# Reading substitutions in a minibinder against a thioesterase

The starting design is a 64-residue minibinder that lays its fifth strand alongside a strand of its target, a thioesterase from Alphaproteobacteria. Every structure and every change in binding described here comes from computation, not measurement.

Target sequence: MDDIINLTDRESFAFWTEVTIRYCDQDELGHINNCTYPEYIEIGRIAFLGGLLSPERHQGIDFILARIVINFRNEAHFPGIMKVGSRILKLGKKSMTTGYGLFLNGECKATAECVNIYFMPKTRETILIPEDIRELLEADPLQRTRGVCGNKSTDGKTNR

Starting design: GPPPYEIEKKVNPEFEVFGKKVKADFSAIVTPNQPIVEREEIFGDVRVKAKFDKDVTTIEIEKL

Co-folded model of the target and the binder:
Amino acid sequence: MDDIINLTDRESFAFWTEVTIRYCDQDELGHINNCTYPEYIEIGRIAFLGGLLSPERHQGIDFILARIVINFRNEAHFPGIMKVGSRILKLGKKSMTTGYGLFLNGECKATAECVNIYFMPKTRETILIPEDIRELLEADPLQRTRGVCGNKSTDGKTNR
Amino acid sequence: GPPPYEIEKKVNPEFEVFGKKVKADFSAIVTPNQPIVEREEIFGDVRVKAKFDKDVTTIEIEKL
């Protein structure tokens, strides 16, 4: 035993996605609805993994969610910007285990782990992780070079 | 011993995994005598699990 990655620690992440909390994201009791947390996670997951797919090198390749675990830790409220940290936890032959931390005003509200698999939508066949993507993720599980200034606002052109 | 507590916890997971949308509604009461409560439901080939403790609720969804 072993380095345990603490997803509640902001220092475990370098790739950030900002999601503006909407008034409609909350329930009648003023808490962010449990159904909304998966949406925040999905936005981070697509930015993190989807941003690695090149239209030229990875034609016809997509990824699918095979497993998700969510830990709900603290209640969150409108308004604010949910900051979603993303990172690699583990790479298999075809699978990528990714980790997430959801932070509002510096406090961890939830964490998640996802198992993702690359596949070809037209044939519906699972495939090995593309070698160029595998090399990138092995060299930089945090994707630090992509995560600097993840979102910036200029007159409503980006979320915060 | 620790202070007594009785905490009602609820979670209503709704997710899409392997293209299948699943919905569940789980609840539990967590006490010092039963500090961890687990729930499970299977929707076809998808398993949804909830684990409740005093501080954290965990949801796991996985295709079988």

Binder T57, I59 and I61 form backbone hydrogen bonds with target F72, I70 and I68, respectively. Between them, binder T58 and E60 reach target N71 and R67. The binder's first strand adds contacts through V11 and F15, and its loop residue F18 rests on target I64 and A66.

Each mutant carries one substitution in the binder and is compared with the parent, the best design up to that point.

## I to T at position 61

Binder I61 pairs with the backbone of target I68 and also packs against that residue. A colleague thinks threonine here would weaken binding. Is that so?

Yes, predicted binding is far poorer. The mutant has no reliable pose, so its contacts cannot be read. A smaller, more polar side chain may suit this hydrophobic spot badly.

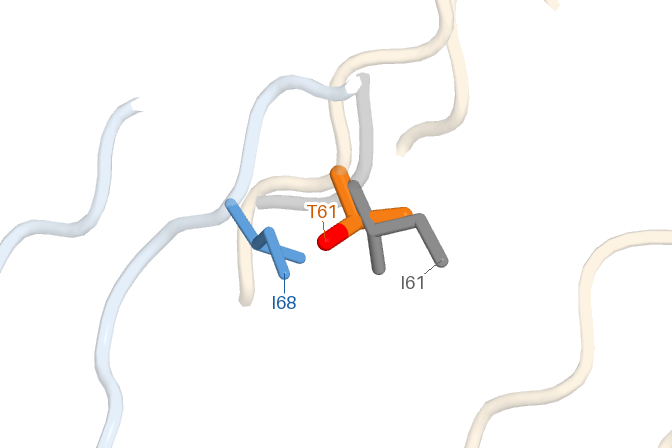
I to T at position 61, laid onto the parent's pose, with the old side chain gray, the new one orange and target I68 blue. Here and below, any dashes link polar atoms that lie close in one sampled model; the description keeps to bonds found in a majority of the models.

## V to L at position 11

Binder V11, in the first strand, touches target N34. Is leucine an upgrade?

No, the prediction is more of a sidegrade, and the parent stays. L11 keeps the contact with target N34 and also reaches F72, but the extra touch seems to add little.

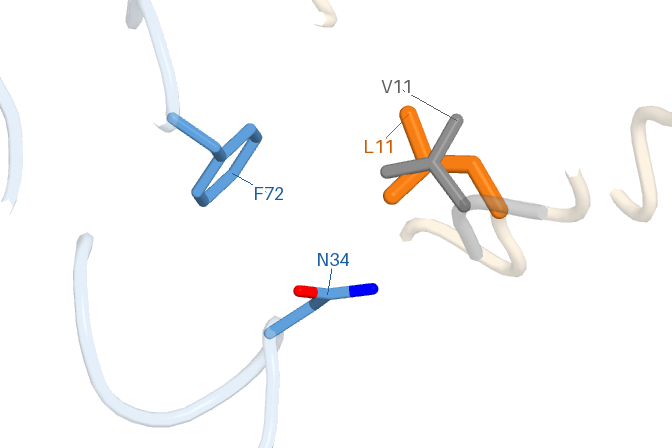
V to L at position 11, beside target N34 and F72.

## P to L at position 13

Binder P13 sits in the first strand without any lasting contact with the target. If we put leucine there, do we lose affinity?

No, we are predicted to gain it, and this mutant becomes the parent. L13 nestles against target N34, C35 and F72. It probably covers surface that proline left unused, and it also restores a backbone NH, which may help the strand.

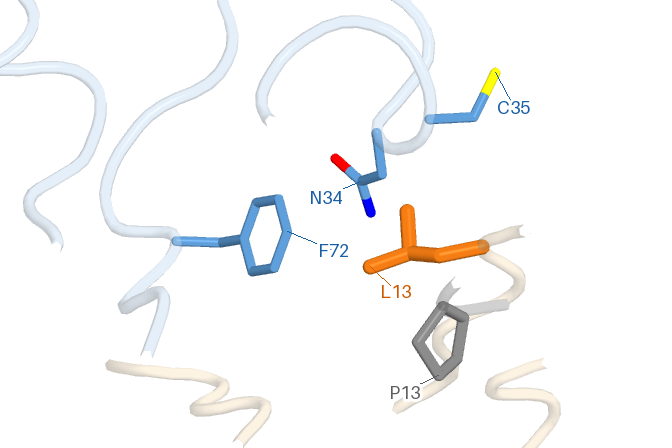
P to L at position 13, with target N34, C35 and F72.

## T to Y at position 58

Binder T58, in the fifth strand, lies against target N71 and hydrogen-bonds to it. What is the net effect of tyrosine here?

A large net loss in predicted binding. Y58 leans on target V69 instead, the hydrogen bond disappears, and binder V56 also loses touch with target N71. Tyrosine has a hydroxyl too, but probably carries it too far from the backbone to replace threonine's.

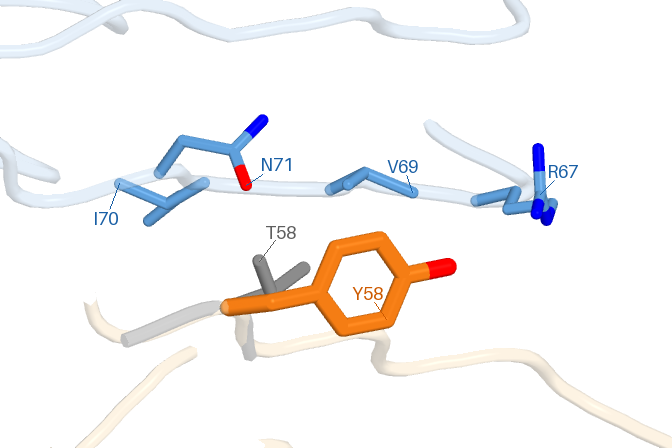
T to Y at position 58, with target R67, V69, I70 and N71.

## E to V at position 62

Binder E62, late in the fifth strand, rests against target R67. Your colleague expects valine to bind more poorly. Would you agree?

No, modelled binding is comparable, and the parent is kept. V62 still lies against target R67, which suggests that this contact does not need a negative charge.

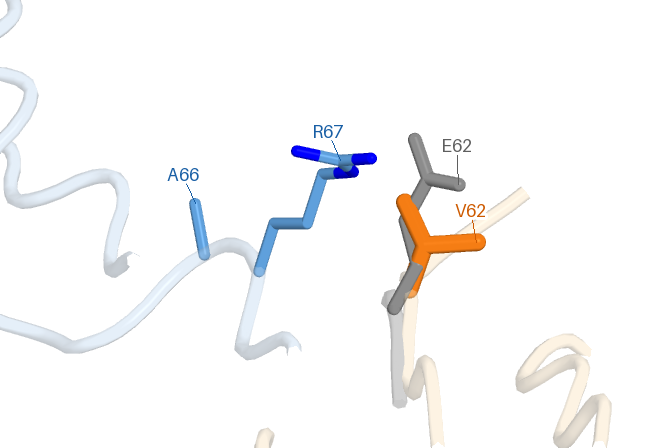
E to V at position 62, near target A66 and R67.

## E to N at position 60

Binder E60, midway along the fifth strand, forms a salt bridge with target R67 and packs against both R67 and V69. Does asparagine count as an upgrade?

No, it is predicted to be a steep downgrade. N60 still touches target V69 and hydrogen-bonds to R67, but the salt bridge is gone. A shorter, neutral amide appears to be a poor stand-in for a carboxylate facing arginine.

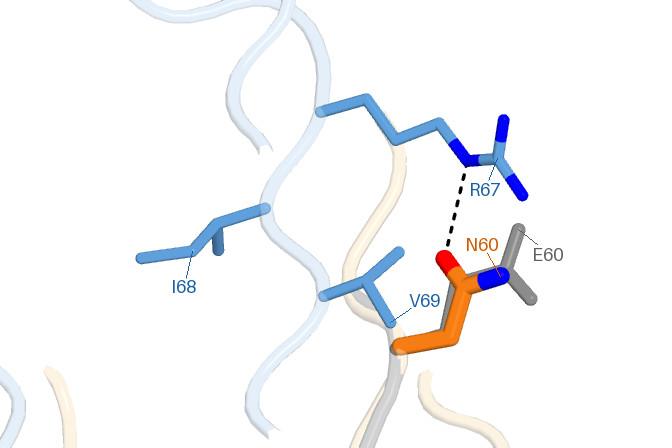
E to N at position 60, with target R67, I68 and V69.

## L to K at position 13

The parent's L13 contacts target N34, C35 and F72. Does a switch to lysine cost affinity?

Yes, computed affinity falls, so leucine stays. K13 still meets target N34 and C35 but no longer F72. A charged side chain is probably less at home than a nonpolar one beside that aromatic ring.

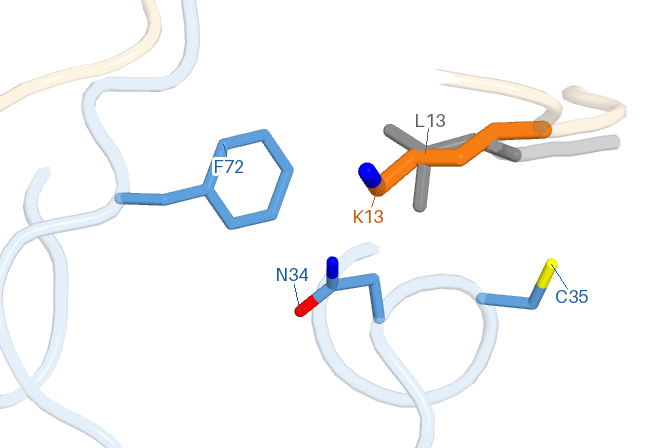
L to K at position 13, with target N34, C35 and F72.

## I to L at position 59

Binder I59 makes a backbone hydrogen bond to target I70 and sits against F72. On balance, what does leucine do to binding?

No net effect is predicted, and the parent is unchanged. L59 holds the backbone bond but lets go of target F72, so that contact seems dispensable for a side chain of this size.

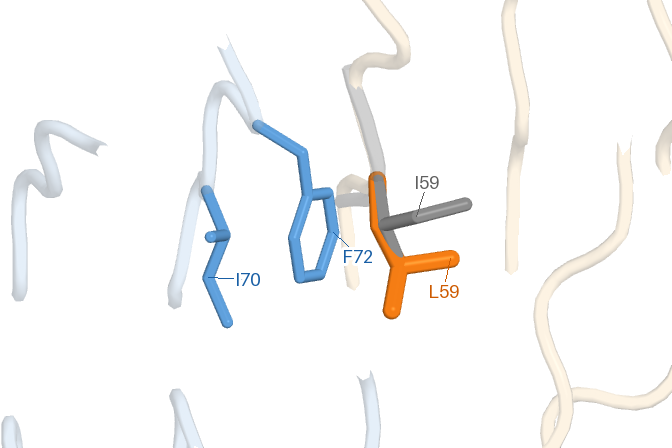
I to L at position 59, beside target I70 and F72.

## L to I at position 13

Binder L13 lies against target N34, C35 and F72. A colleague suspects that isoleucine would bind less well. Is the suspicion borne out?

No, the two are predicted to bind about equally, and leucine is retained. I13 contacts target P38 instead, on the nearby helix. This patch apparently accepts a nonpolar side chain in more than one arrangement.

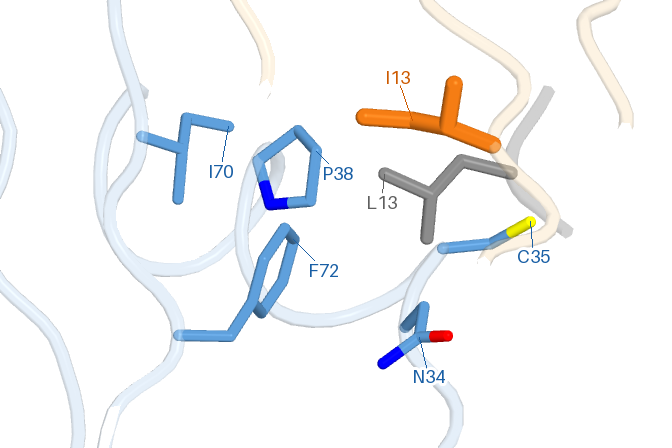
L to I at position 13, with target N34, C35, P38, I70 and F72.

## V to N at position 56

Binder V56, in the loop before the fifth strand, touches target N71 and R73. Would asparagine be an upgrade?

No, it is a downgrade in predicted binding. N56 trades that packing for a hydrogen bond to target R73. Next door, binder T57 gains a backbone hydrogen bond to target N71 but stops packing against F72. The new bonds may not repay the lost packing, since polar groups must give up water to form them.

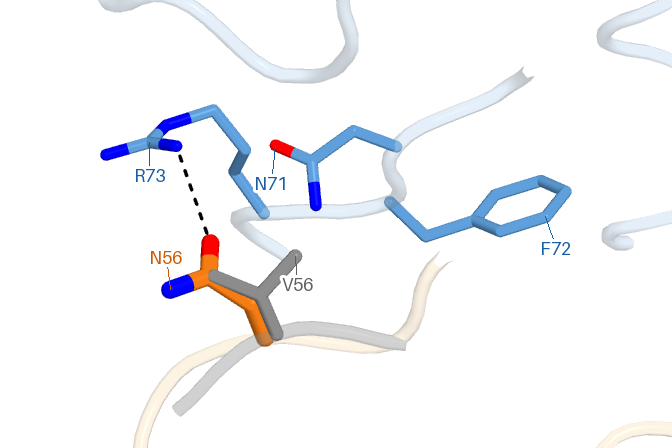
V to N at position 56, with target N71, F72 and R73.

## K to L at position 63

Binder K63, at the far end of the fifth strand, pairs with the backbone of target A66. If it becomes leucine, do we lose affinity?

No, affinity is expected to hold, though the substitution is not carried forward. L63 makes the same bond. Since that bond uses only main-chain atoms, the side chain plausibly matters little.

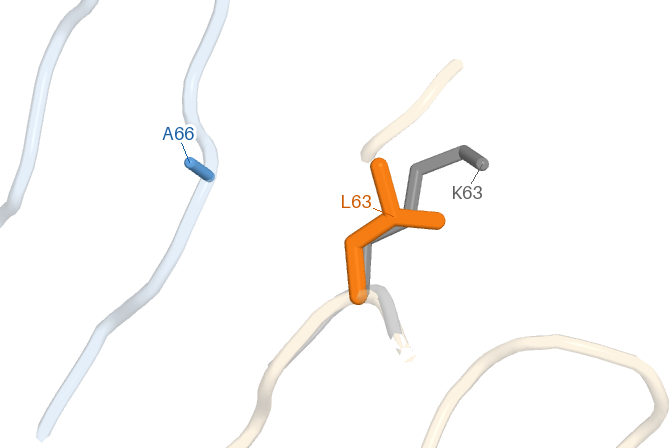
K to L at position 63, beside target A66.

## V to R at position 56

From its loop, binder V56 leans on target N71 and R73. What is the net result of putting arginine there?

A net loss in modelled binding. R56 touches target R73 but not N71, and it brings one positive charge close to another. Repulsion is a likely contributor, and arginine shares with asparagine the loss of valine's packing against target N71.

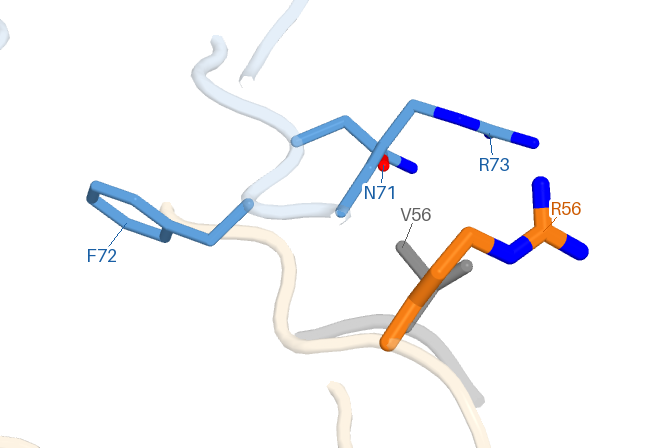
V to R at position 56, with target N71, F72 and R73.

## L to V at position 13

Binder L13 reaches target N34, C35 and F72. Is your colleague right to think that the shorter valine would bind more weakly?

No, predicted binding is much the same, and the parent stands. V13 only grazes target C35 and F72. Taken with isoleucine and lysine, this suggests that a nonpolar residue comfortable in a strand matters more here than any exact contact.

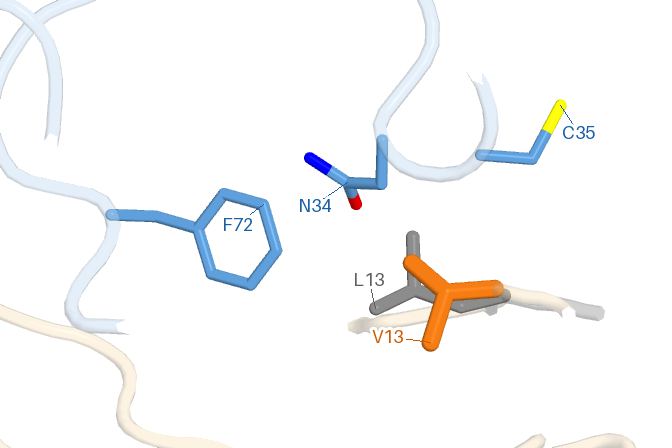
L to V at position 13, with target N34, C35 and F72.

## E to P at position 60

Binder E60 pairs its charge with target R67 and lies against V69. Is proline a step up?

No, the prediction is a long step down. The binder shifts its pose, P60 merely brushes target E18, and binder T57 no longer packs against target F72. Like asparagine, proline removes the salt bridge, and its ring probably distorts the pairing strand as well.

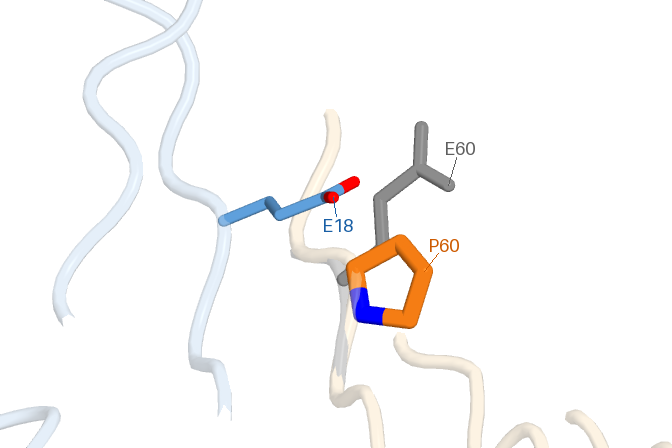
E to P at position 60, with the parent laid onto the new pose and target E18 drawn.

## I to Y at position 59

Binder I59 touches target F72 while its backbone pairs with target I70. Do we give up affinity with tyrosine?

Yes, predicted affinity drops. Y59 keeps the backbone bond and loses the contact with target F72. Elsewhere, binder V17 gains contact with target A66, and binder F18 gains a backbone hydrogen bond with target L65. Leucine lost the same contact harmlessly, so tyrosine's bulk or polarity is the likelier problem.

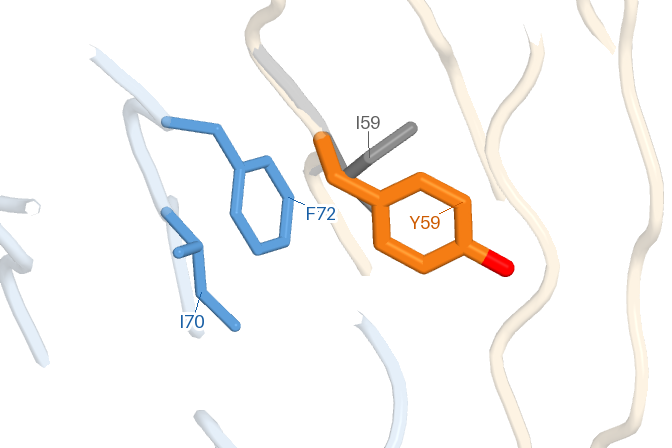
I to Y at position 59, beside target I70 and F72.

## T to W at position 58

Binder T58 both touches and hydrogen-bonds to target N71. Where does tryptophan leave binding overall?

At a large predicted loss. W58 settles on target V69 and abandons N71, just as tyrosine did. Both results point to a need for a small polar side chain, although neither separates the cost of bulk from that of the missing bond.

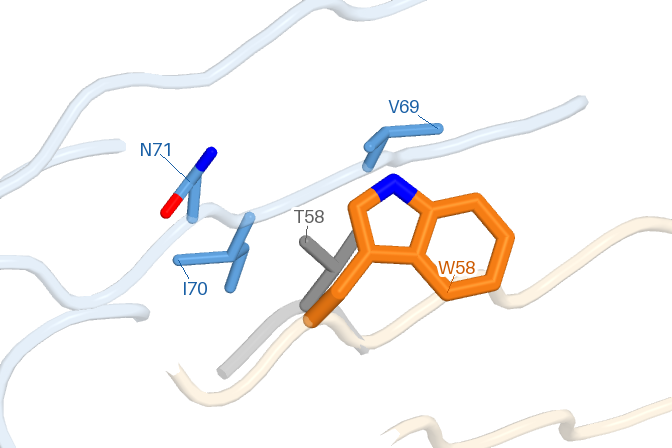
T to W at position 58, with target V69, I70 and N71.

## I to V at position 59

The parent still has I59, bonded to the backbone of target I70 and resting on F72. A colleague believes that trimming it to valine would weaken binding. What is your opinion?

The mutant is in fact predicted to bind more strongly, and it becomes the parent. V59 keeps both interactions. Binder F15 now touches target E42, binder V17 meets target A66, and binder F18 pairs with the backbone of target L65. The smaller side chain may let the binder settle closer. The gains at binder V17 and F18 also appeared with tyrosine, however, so they cannot alone explain the result.

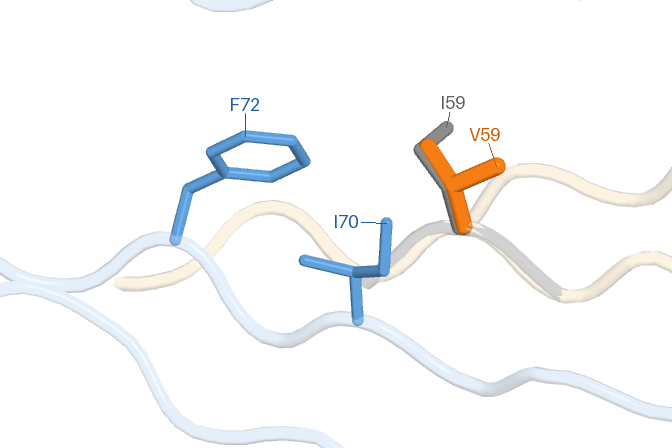
I to V at position 59, beside target I70 and F72.

## F to V at position 15

Binder F15, in the first strand, spreads across target P38, E42, L65, I68 and I70. Is valine an upgrade?

Yes, a large predicted upgrade, and it is carried forward. V15 touches only target P38. Binder V59 also stops packing against target F72, as does binder I61 against target I68. These thinner contacts do not explain the gain. One possibility is that the ring crowded the interface, while valine is compact and well suited to a strand.

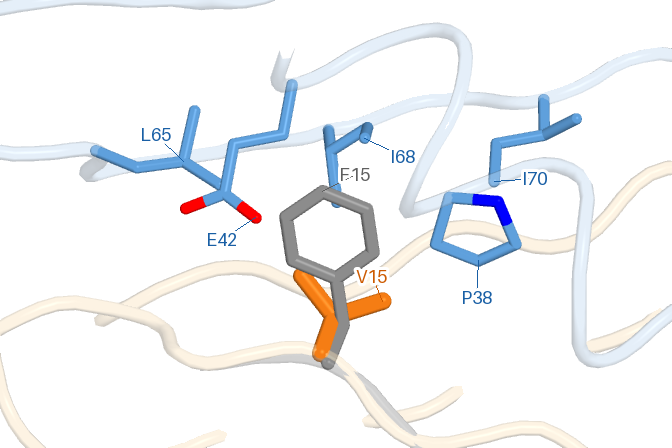
F to V at position 15, with target P38, E42, L65, I68 and I70.

## The resulting design

The best design combines P to L at position 13, F to V at position 15 and I to V at position 59. It is predicted to bind far better than the start, and its interface is modelled with confidence.

Final design: GPPPYEIEKKVNLEVEVFGKKVKADFSAIVTPNQPIVEREEIFGDVRVKAKFDKDVTTVEIEKL

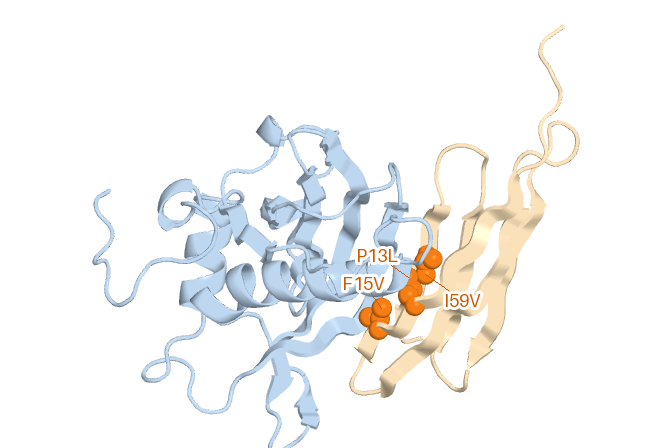
The whole final complex, with the target pale blue, the binder pale orange and the side chains that differ from the start as orange spheres.

## What this target wants from a binder

The predictions favor a regular strand paired with the target's own. Binder positions 57, 59, 61 and 63 make backbone hydrogen bonds with target F72, I70, I68 and A66, respectively, while binder F18 pairs with target L65.

Along the binder's strand, they favor threonine at 58 for its hydrogen bond to target N71, and glutamate at 60 for its salt bridge to target R67. Isoleucine is preferred to threonine at 61, and compact valine does best among the residues tried at 56 and 59. Positions 62 and 63 each tolerate the nonpolar replacement tested.

On the binder's first strand, the predictions favor leucine, isoleucine or valine at 13, near target C35, P38 and F72, and valine over phenylalanine at 15, against target P38.

They argue against proline at binder positions 13 and 60, lysine at 13, the aromatic rings tried at 15, 58 and 59, loss of the charge at 60, and asparagine or arginine at 56, beside target R73.